Mutating a nanobody against a RelE toxin

A tryptophan on one of the target's strands was the landmark of this site, with a tyrosine nearby and charged residues around them. The target was the addiction module toxin RelE from Candidatus Taylorbacteria, and the binder was a nanobody.

Target sequence: MEYKIVPTKTFERTLKKLDRAVAKRALAKINKLRNNTGEIIRLHFTPKGLEGLYKYKIGEWRVLLWLDESKKEITLYRVGHRKEIYRNL

Starting nanobody: DVQLQESGGGLVQAGGSLRLSCAASGSISSFVAVGWWRQAPGKEREFVARILNARSPILADSVKGRFTISIDSAENTLALQMNRLKPEDTAVYYCFALDDKFYWGQGTQVTVSS

In silico complex, binder last:
């Protein structure tokens, strides 16, 4: 059973800040998570209230997301450059 | 920028109920997460409950079965229904919202007498 991809409004805003080519590549890679979550990595440290975040690497870019295995849902939090993605966390 | 205001705190006998509300200056259902933390005197803040992306409630083990968290879309408020209250639930309860960063309310006092 494949995962449902559920973007947040924060993810949508951060996606719009990317160059169009990067955004298209990111969305294509994210769509593959519906059938294969083997490349996402649990974050070692998360702020309280953000427990269970994972990262997904796309070149120099990162997507932060939550994975709910029981509901088969992936909630997309934000996307950004690896140097910026953790700011304000 | 985001303003949160709690209401509904007060004094209640053990076994009683209270309903807390949190109003936000934006659409409450559009935040990445909304929820409640509490802090008892002399103790660290502790997680109570949150709703992720207006869809996925999670409650702390200490309040499961007694507390319910919900969003009231018509009133644009986050609610915490607290049933079978115990003296150890006595604390200041803080509303929070997550968007680009965490936003916190000012807190509302809940006191449960034995």
């Amino acid at each position: 059973m494949e995962y449902k991809i559920v973007p947040t409004k924060t993810f949508e805003r951060t996606l719009k800040k990317l160059d169009r080519a990067v955004a298209k590549r990111a969305l294509a890679k994210i769509n593959k998570l519906r059938n294969n979550t083997g490349e996402i990595i649990r974050l070692h440290f998360t702020p309280k209230g953000l427990e269970g975040l994972y990262k997904y690497k796309i070149g120099e870019w990162r997507v932060l997301l939550w994975l709910d295995e029981s509901k088969k849902e992936i909630t997309l939090y934000r996307v950004g450059h690896r140097k910026e993605i953790y700011r304000n966390l | 920028d985001v303003q949160l205001q709690e209401s509904g705190g007060g004094l209640v006998q053990a076994g009683g109920s209270l309903r807390l509300s949190c109003a936000a200056s934006g659409s409450i259902s559009s935040f990445v997460a909304v929820g409640w933390w509490r802090q008892a005197p002399g103790k660290e803040r502790e997680f109570v409950a949150r709703i992720l992306n207006a869809r996925s409630p999670i409650l702390a083990d200490s309040v499961k079965g007694r507390f319910t968290i919900s969003i009231d879309s018509a009133e644009n408020t986050l609610a915490l229904q607290m049933n079978r209250l115990k003296p150890e639930d006595t604390a200041v309860y803080y509303c929070f919202a997550l968007d680009d960063k965490f936003y916190w309310g000012q807190g509302t006092q809940v006191t449960v007498s034995s």

Numbering runs sequentially along each chain and follows no antibody scheme. All structures and binding changes here were computed from predicted complexes, and none was measured.

At the start, the binder's Val32, Leu52 and Leu98 between them covered the target's Trp66, Tyr77 and Leu50. In CDR3, Asp99 bonded to the target's Thr10, Arg13 and Tyr77, and Asp100 made a backbone hydrogen bond to its Arg78. Each round mutated the best design so far, which I call the template.

Round 1 put R55G into CDR2, and predicted affinity was lower. The binder's Arg55 had formed a salt bridge with the target's Glu73, though it also sat near the like charge of Lys4. With glycine there, the nanobody could not be placed reliably. The ion pair was probably worth more than any relief from repulsion, and the template kept arginine.

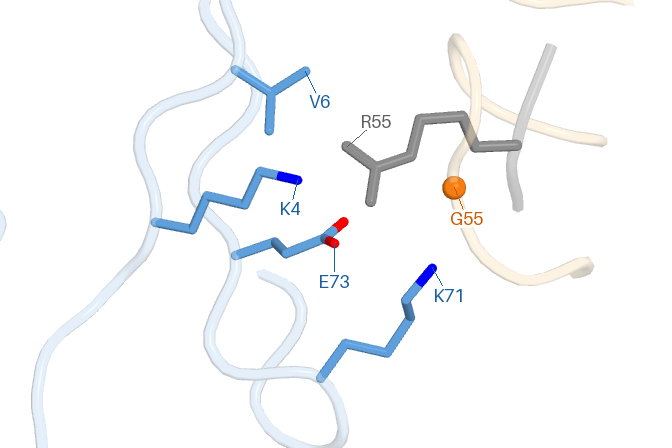
R55G near the target's Lys4 and Glu73, with the old side chain gray, the new one orange and target residues blue. Throughout, dashed lines are the polar contacts of just the one model drawn; the text goes by what most predictions agree on, which may be fewer bonds.

Round 2 introduced L52Y, also in CDR2, and what came out was a decline in modelled binding. Leu52 had rested against the target's Trp66. Tyrosine might have stacked there, but the binding position became uncertain, so poor fit of the larger ring was only a guess. Leucine stayed.

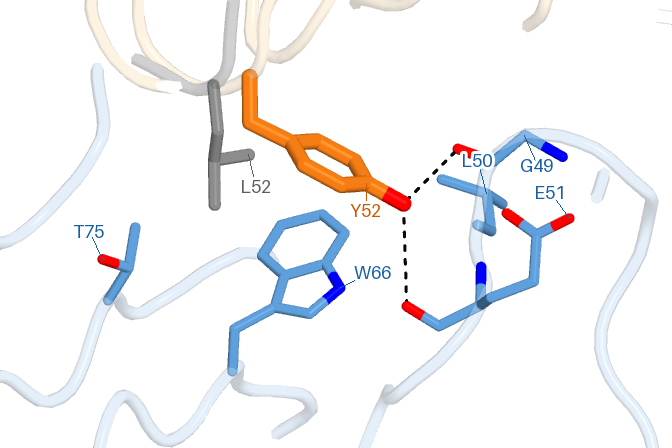
L52Y with the target's Leu50, Trp66 and Thr75.

Carrying R55S in round 3, the nanobody was predicted to be a weaker binder than the template. Serine can hydrogen bond, but it has neither the reach nor the charge that arginine brought to the target's Glu73. No dependable arrangement of the complex emerged, and the mutation was dropped.

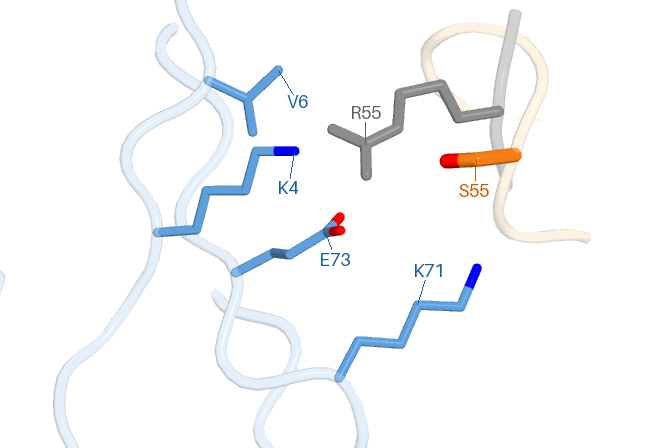
R55S with the target's Lys4, Val6 and Glu73.

In round 4, the computed effect of L52F on binding was a reduction. Leucine's contact with the target's Trp66 again gave way to an unresolved complex. Since phenylalanine lacks tyrosine's hydroxyl, the bulky, flat ring they share was the likelier problem. The starting design remained the template.

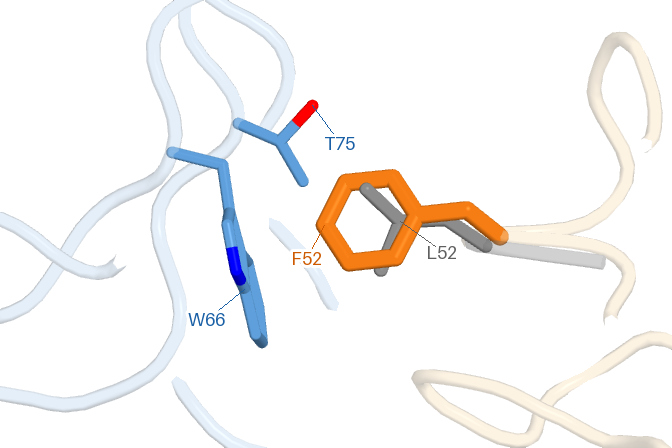
L52F beside the target's Trp66 and Thr75.

Round 5 compared S30D, in CDR1, with the template, and the computed outcome was positive for binding. Both serine and aspartate lay against Lys9 on the target's helix, and the binder's Phe102 now also touched the target's Pro47. A negative charge beside lysine plausibly helped, although no salt bridge appeared. Asp30 was carried forward.

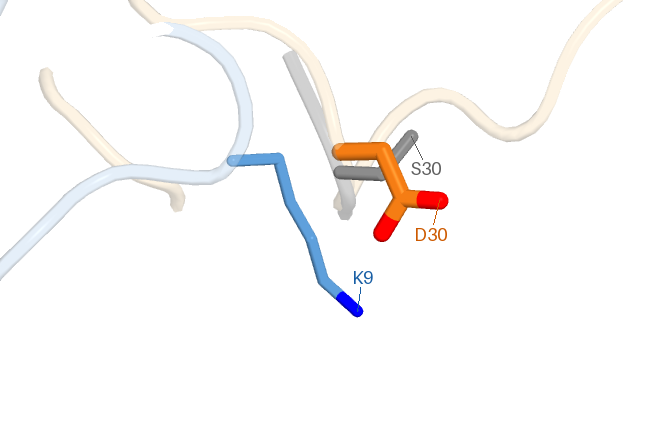
S30D next to the target's Lys9.

With V32A in round 6, the complex was expected to form more readily. This CDR1 valine had touched the target's Thr8, Thr10, Trp66 and Tyr77, and alanine kept all but Thr10. Elsewhere, the binder's Asn53 gained a hydrogen bond to the backbone of Pro7, Ser56 gained one to Glu73, and Leu98 reached Trp66. The smaller side chain may have let the loops settle closer. Ala32 joined the template.

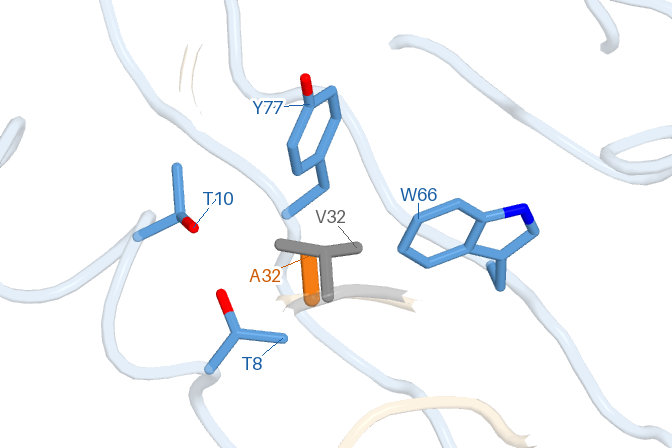
V32A among the target's Thr8, Thr10, Trp66 and Tyr77.

Once R55L was in the sequence for round 7, predicted affinity fell. Arg55 had by now been lying along the target's Val6 as well as pairing with Glu73, whereas leucine touched Thr75 instead. The binder's Arg50 picked up contacts with Gly49 and Leu50, but the new hydrogen bonds from Asn53 and Ser56 disappeared. Nonpolar contact apparently could not replace the charge, so leucine was discarded.

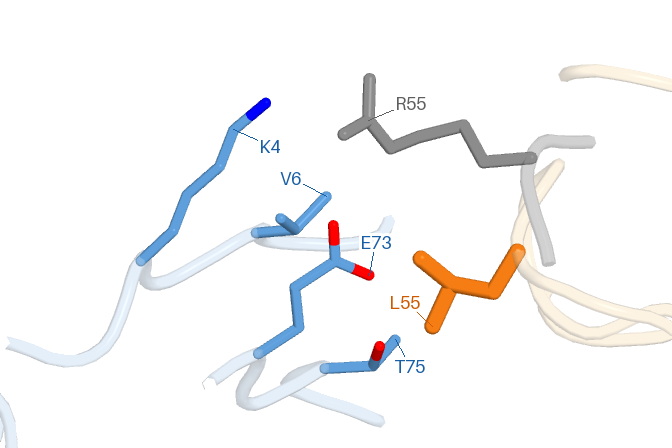
R55L with the target's Lys4, Val6, Glu73 and Thr75.

Introducing S56N in round 8 gave an improvement in modelled binding. In CDR2, Ser56 had hydrogen bonded to the target's Glu73, and asparagine bonded to both Glu73 and Lys71. An amide can donate and accept at once, which likely suited this neighbouring acid and base. The template took on Asn56.

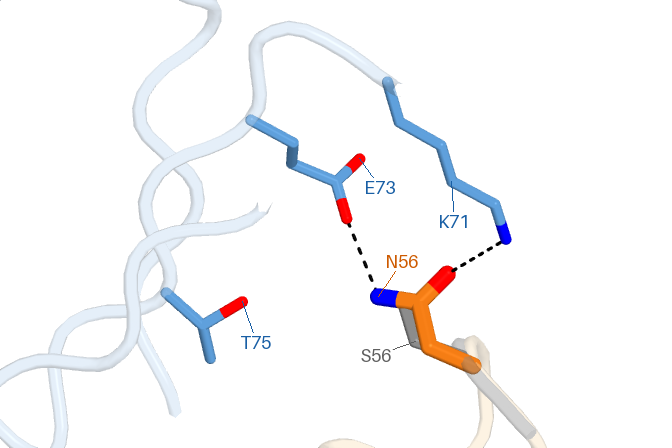
S56N with the target's Lys71 and Glu73.

The round 9 nanobody, carrying F102W, was predicted to bind about as well as the template. In CDR3, phenylalanine and tryptophan both leaned on the target's Pro47 and Leu50. The larger ring found no new partner, and Phe102 was retained.

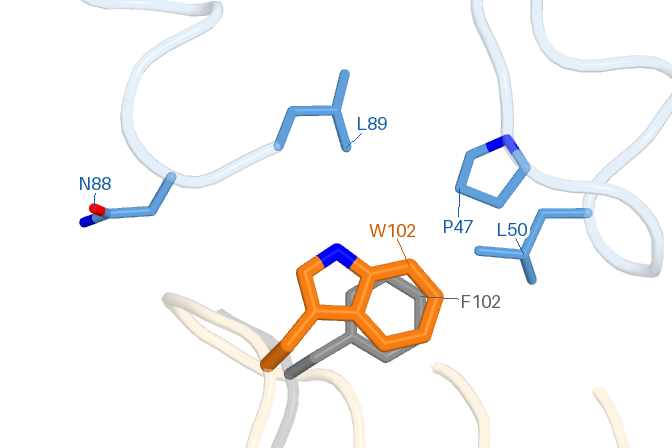
F102W near the target's Pro47 and Leu50.

Judged against the template, the predicted effect of D30Y in round 10 was a loss of binding. Aspartate's contact with the target's Lys9 was replaced by a hydrogen bond from the binder's backbone to Arg13. Giving up a small acid beside a basic helix probably cost more than that bond returned. Asp30 stayed.

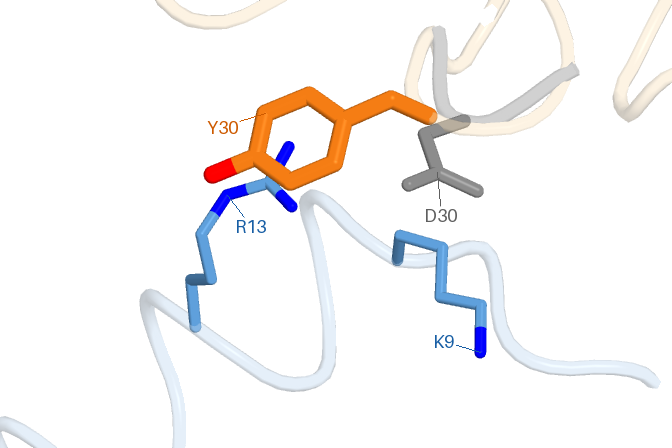
D30Y with the target's Lys9 and Arg13.

For A33M/F102L in round 11, the computed comparison came out in favor of binding. In CDR1, Ala33 had only grazed the target's Leu50, while methionine lay against Trp66. Leu102 gave up phenylalanine's contacts with Pro47 and Leu50 and merely brushed Lys48 and Gly49. The binder's Leu52 also reached Thr75, while its Phe47 and Arg50 let go of Gly49.

Flexible methionine fits well against aromatic rings, which offered a plausible explanation, but neither mutation was tested alone and the credit could not be divided. Both went into the template.

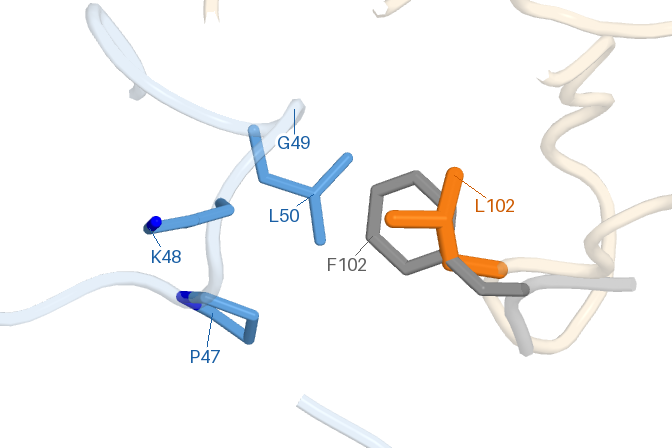
F102L beside the target's Pro47, Lys48, Gly49 and Leu50.

With N56G in round 12, the complex was expected to form less readily. Asparagine's hydrogen bonds to the target's Lys71 and Glu73 vanished, leaving glycine in faint contact with Lys71. Together with round 8, this suggested that the amide itself was useful. Asn56 was kept.

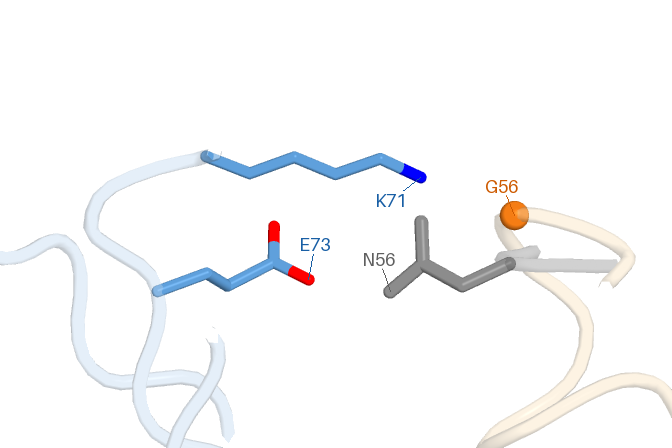
N56G with the target's Lys71 and Glu73.

Once N53L/L98P was in place for round 13, predicted affinity was far lower. In CDR2, Asn53 had bonded to the backbone of the target's Pro7 and touched Thr8 and Thr75, while leucine sat against Trp66 and Thr75 without that bond. In CDR3, Leu98 had covered Leu50, Trp66 and Tyr77, while proline had only a backbone hydrogen bond to Tyr77.

The whole nanobody shifted, making new contacts through CDR1 but losing others, including that of framework Trp37 with the target's Lys48. Either mutation could have been responsible, and neither was kept.

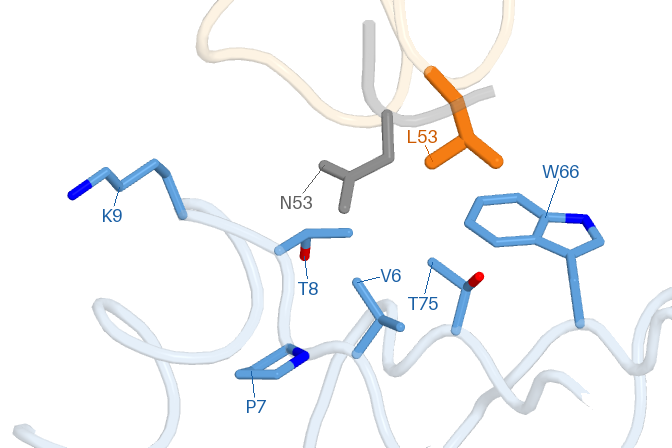
N53L with the target's Pro7, Thr8, Trp66 and Thr75.

Round 14 introduced L98N alone, and modelled binding declined. Asparagine still touched the target's Leu50 and Tyr77, even hydrogen bonding to the latter, but it lost Trp66. Gains elsewhere, including a salt bridge from the binder's Asp30 to Lys9, did not compensate. This hydrophobic patch seemed to prefer a nonpolar partner, and Leu98 remained.

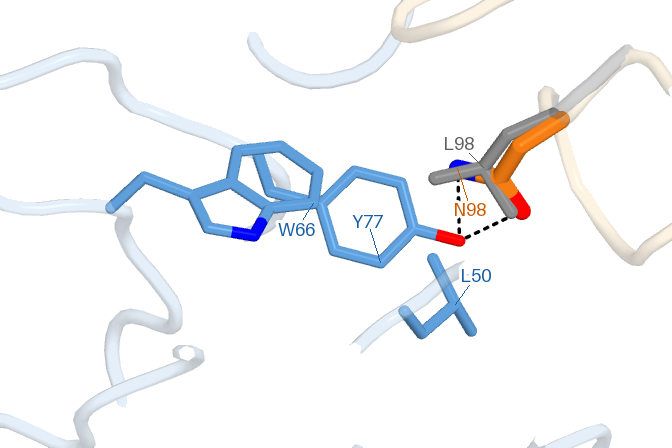
L98N among the target's Leu50, Trp66 and Tyr77.

Carrying R55F in round 15, the nanobody was predicted to bind more weakly than the template. Phenylalanine found no stable contact to replace arginine's with the target's Val6 and Glu73, although the binder's Arg50 gained a hydrogen bond to the backbone of Glu51. Small, polar, aliphatic and aromatic replacements had all lost ground, pointing to the missing salt bridge. The template was unchanged.

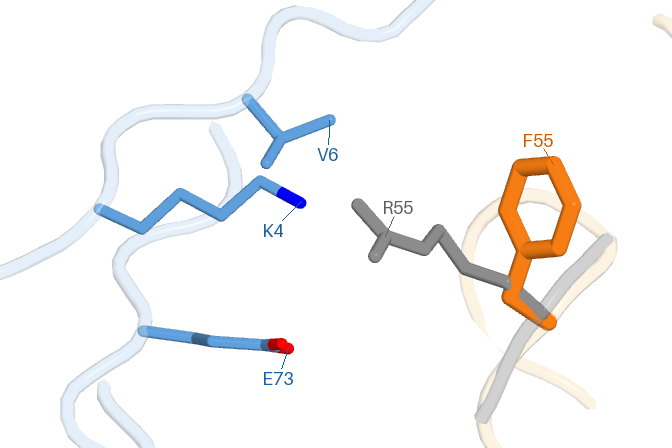
R55F with the target's Lys4, Val6 and Glu73.

The computed effect of N53W in round 16 was a large reduction in binding. Tryptophan lay against the target's Thr8 and Lys9, without asparagine's bond to the Pro7 backbone or its contact with Thr75. The binder's Asp30 paired with Lys9, but the ring was probably a poor match for a spot that had held a small amide. It was set aside.

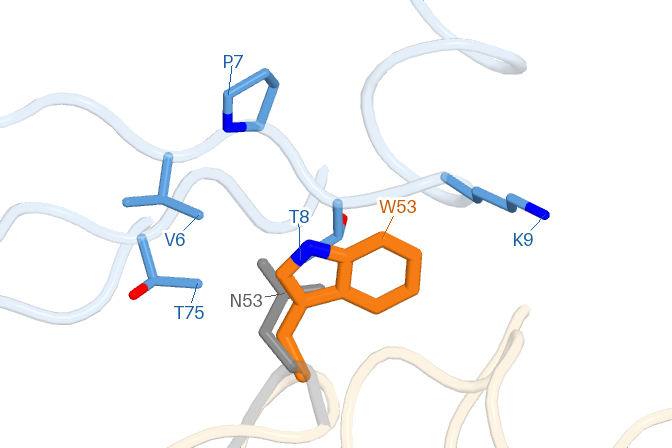
N53W with the target's Pro7, Thr8, Lys9 and Thr75.

Round 17 set N53P against the template, and the computed outcome was strongly negative for binding. Proline, which cannot donate a hydrogen bond, only skimmed the target's Thr8, and a new bond from the binder's Arg50 to the Glu51 backbone was no remedy. Every replacement of Asn53 had lost the bond to Pro7, making that the likeliest common cause. Asparagine stayed.

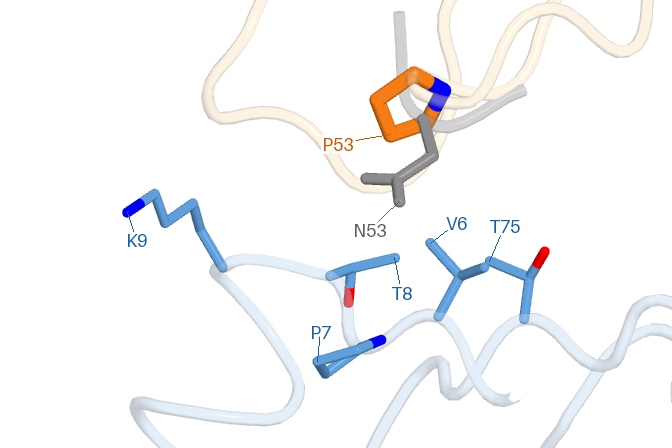
N53P with the target's Pro7, Thr8 and Thr75.

The best design overall was the round 11 template, S30D/V32A/A33M/S56N/F102L relative to the start. It was predicted to bind far better than the original, with a confidently modelled interface.

Final nanobody: DVQLQESGGGLVQAGGSLRLSCAASGSISDFAMVGWWRQAPGKEREFVARILNARNPILADSVKGRFTISIDSAENTLALQMNRLKPEDTAVYYCFALDDKLYWGQGTQVTVSS

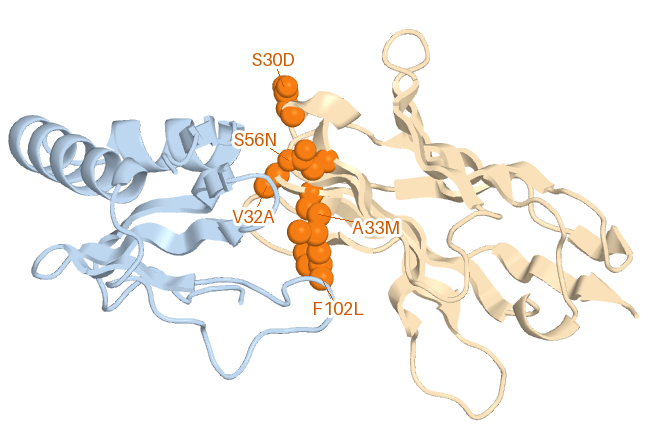
The whole final complex, with the target pale blue, the binder pale orange and the side chains that differ from the start as orange spheres.

For this target, the predictions favored nonpolar, nonaromatic side chains over its Trp66, Tyr77 and Leu50. On the binder, that meant alanine at 32 and leucines at 52 and 98, plus methionine at 33, which was supported only alongside Leu102. Position 102 looked tolerant of different hydrophobic residues.

Around that patch, they favored specific polar partners: Asn53 for the target's Pro7 backbone, Arg55 for Glu73, Asn56 for Lys71 and Glu73, and Asp30 beside Lys9. The binder's Asp99 and Asp100 held their bonds in the final design but were never varied, so their importance went untested.

The predictions argued against aromatic rings at binder positions 30, 52, 53 and 55, an uncharged residue at 55, glycine at 56 and a polar amide at 98. Above all, they favored leaving Asn53 in place, since every design that replaced it suffered a large predicted loss.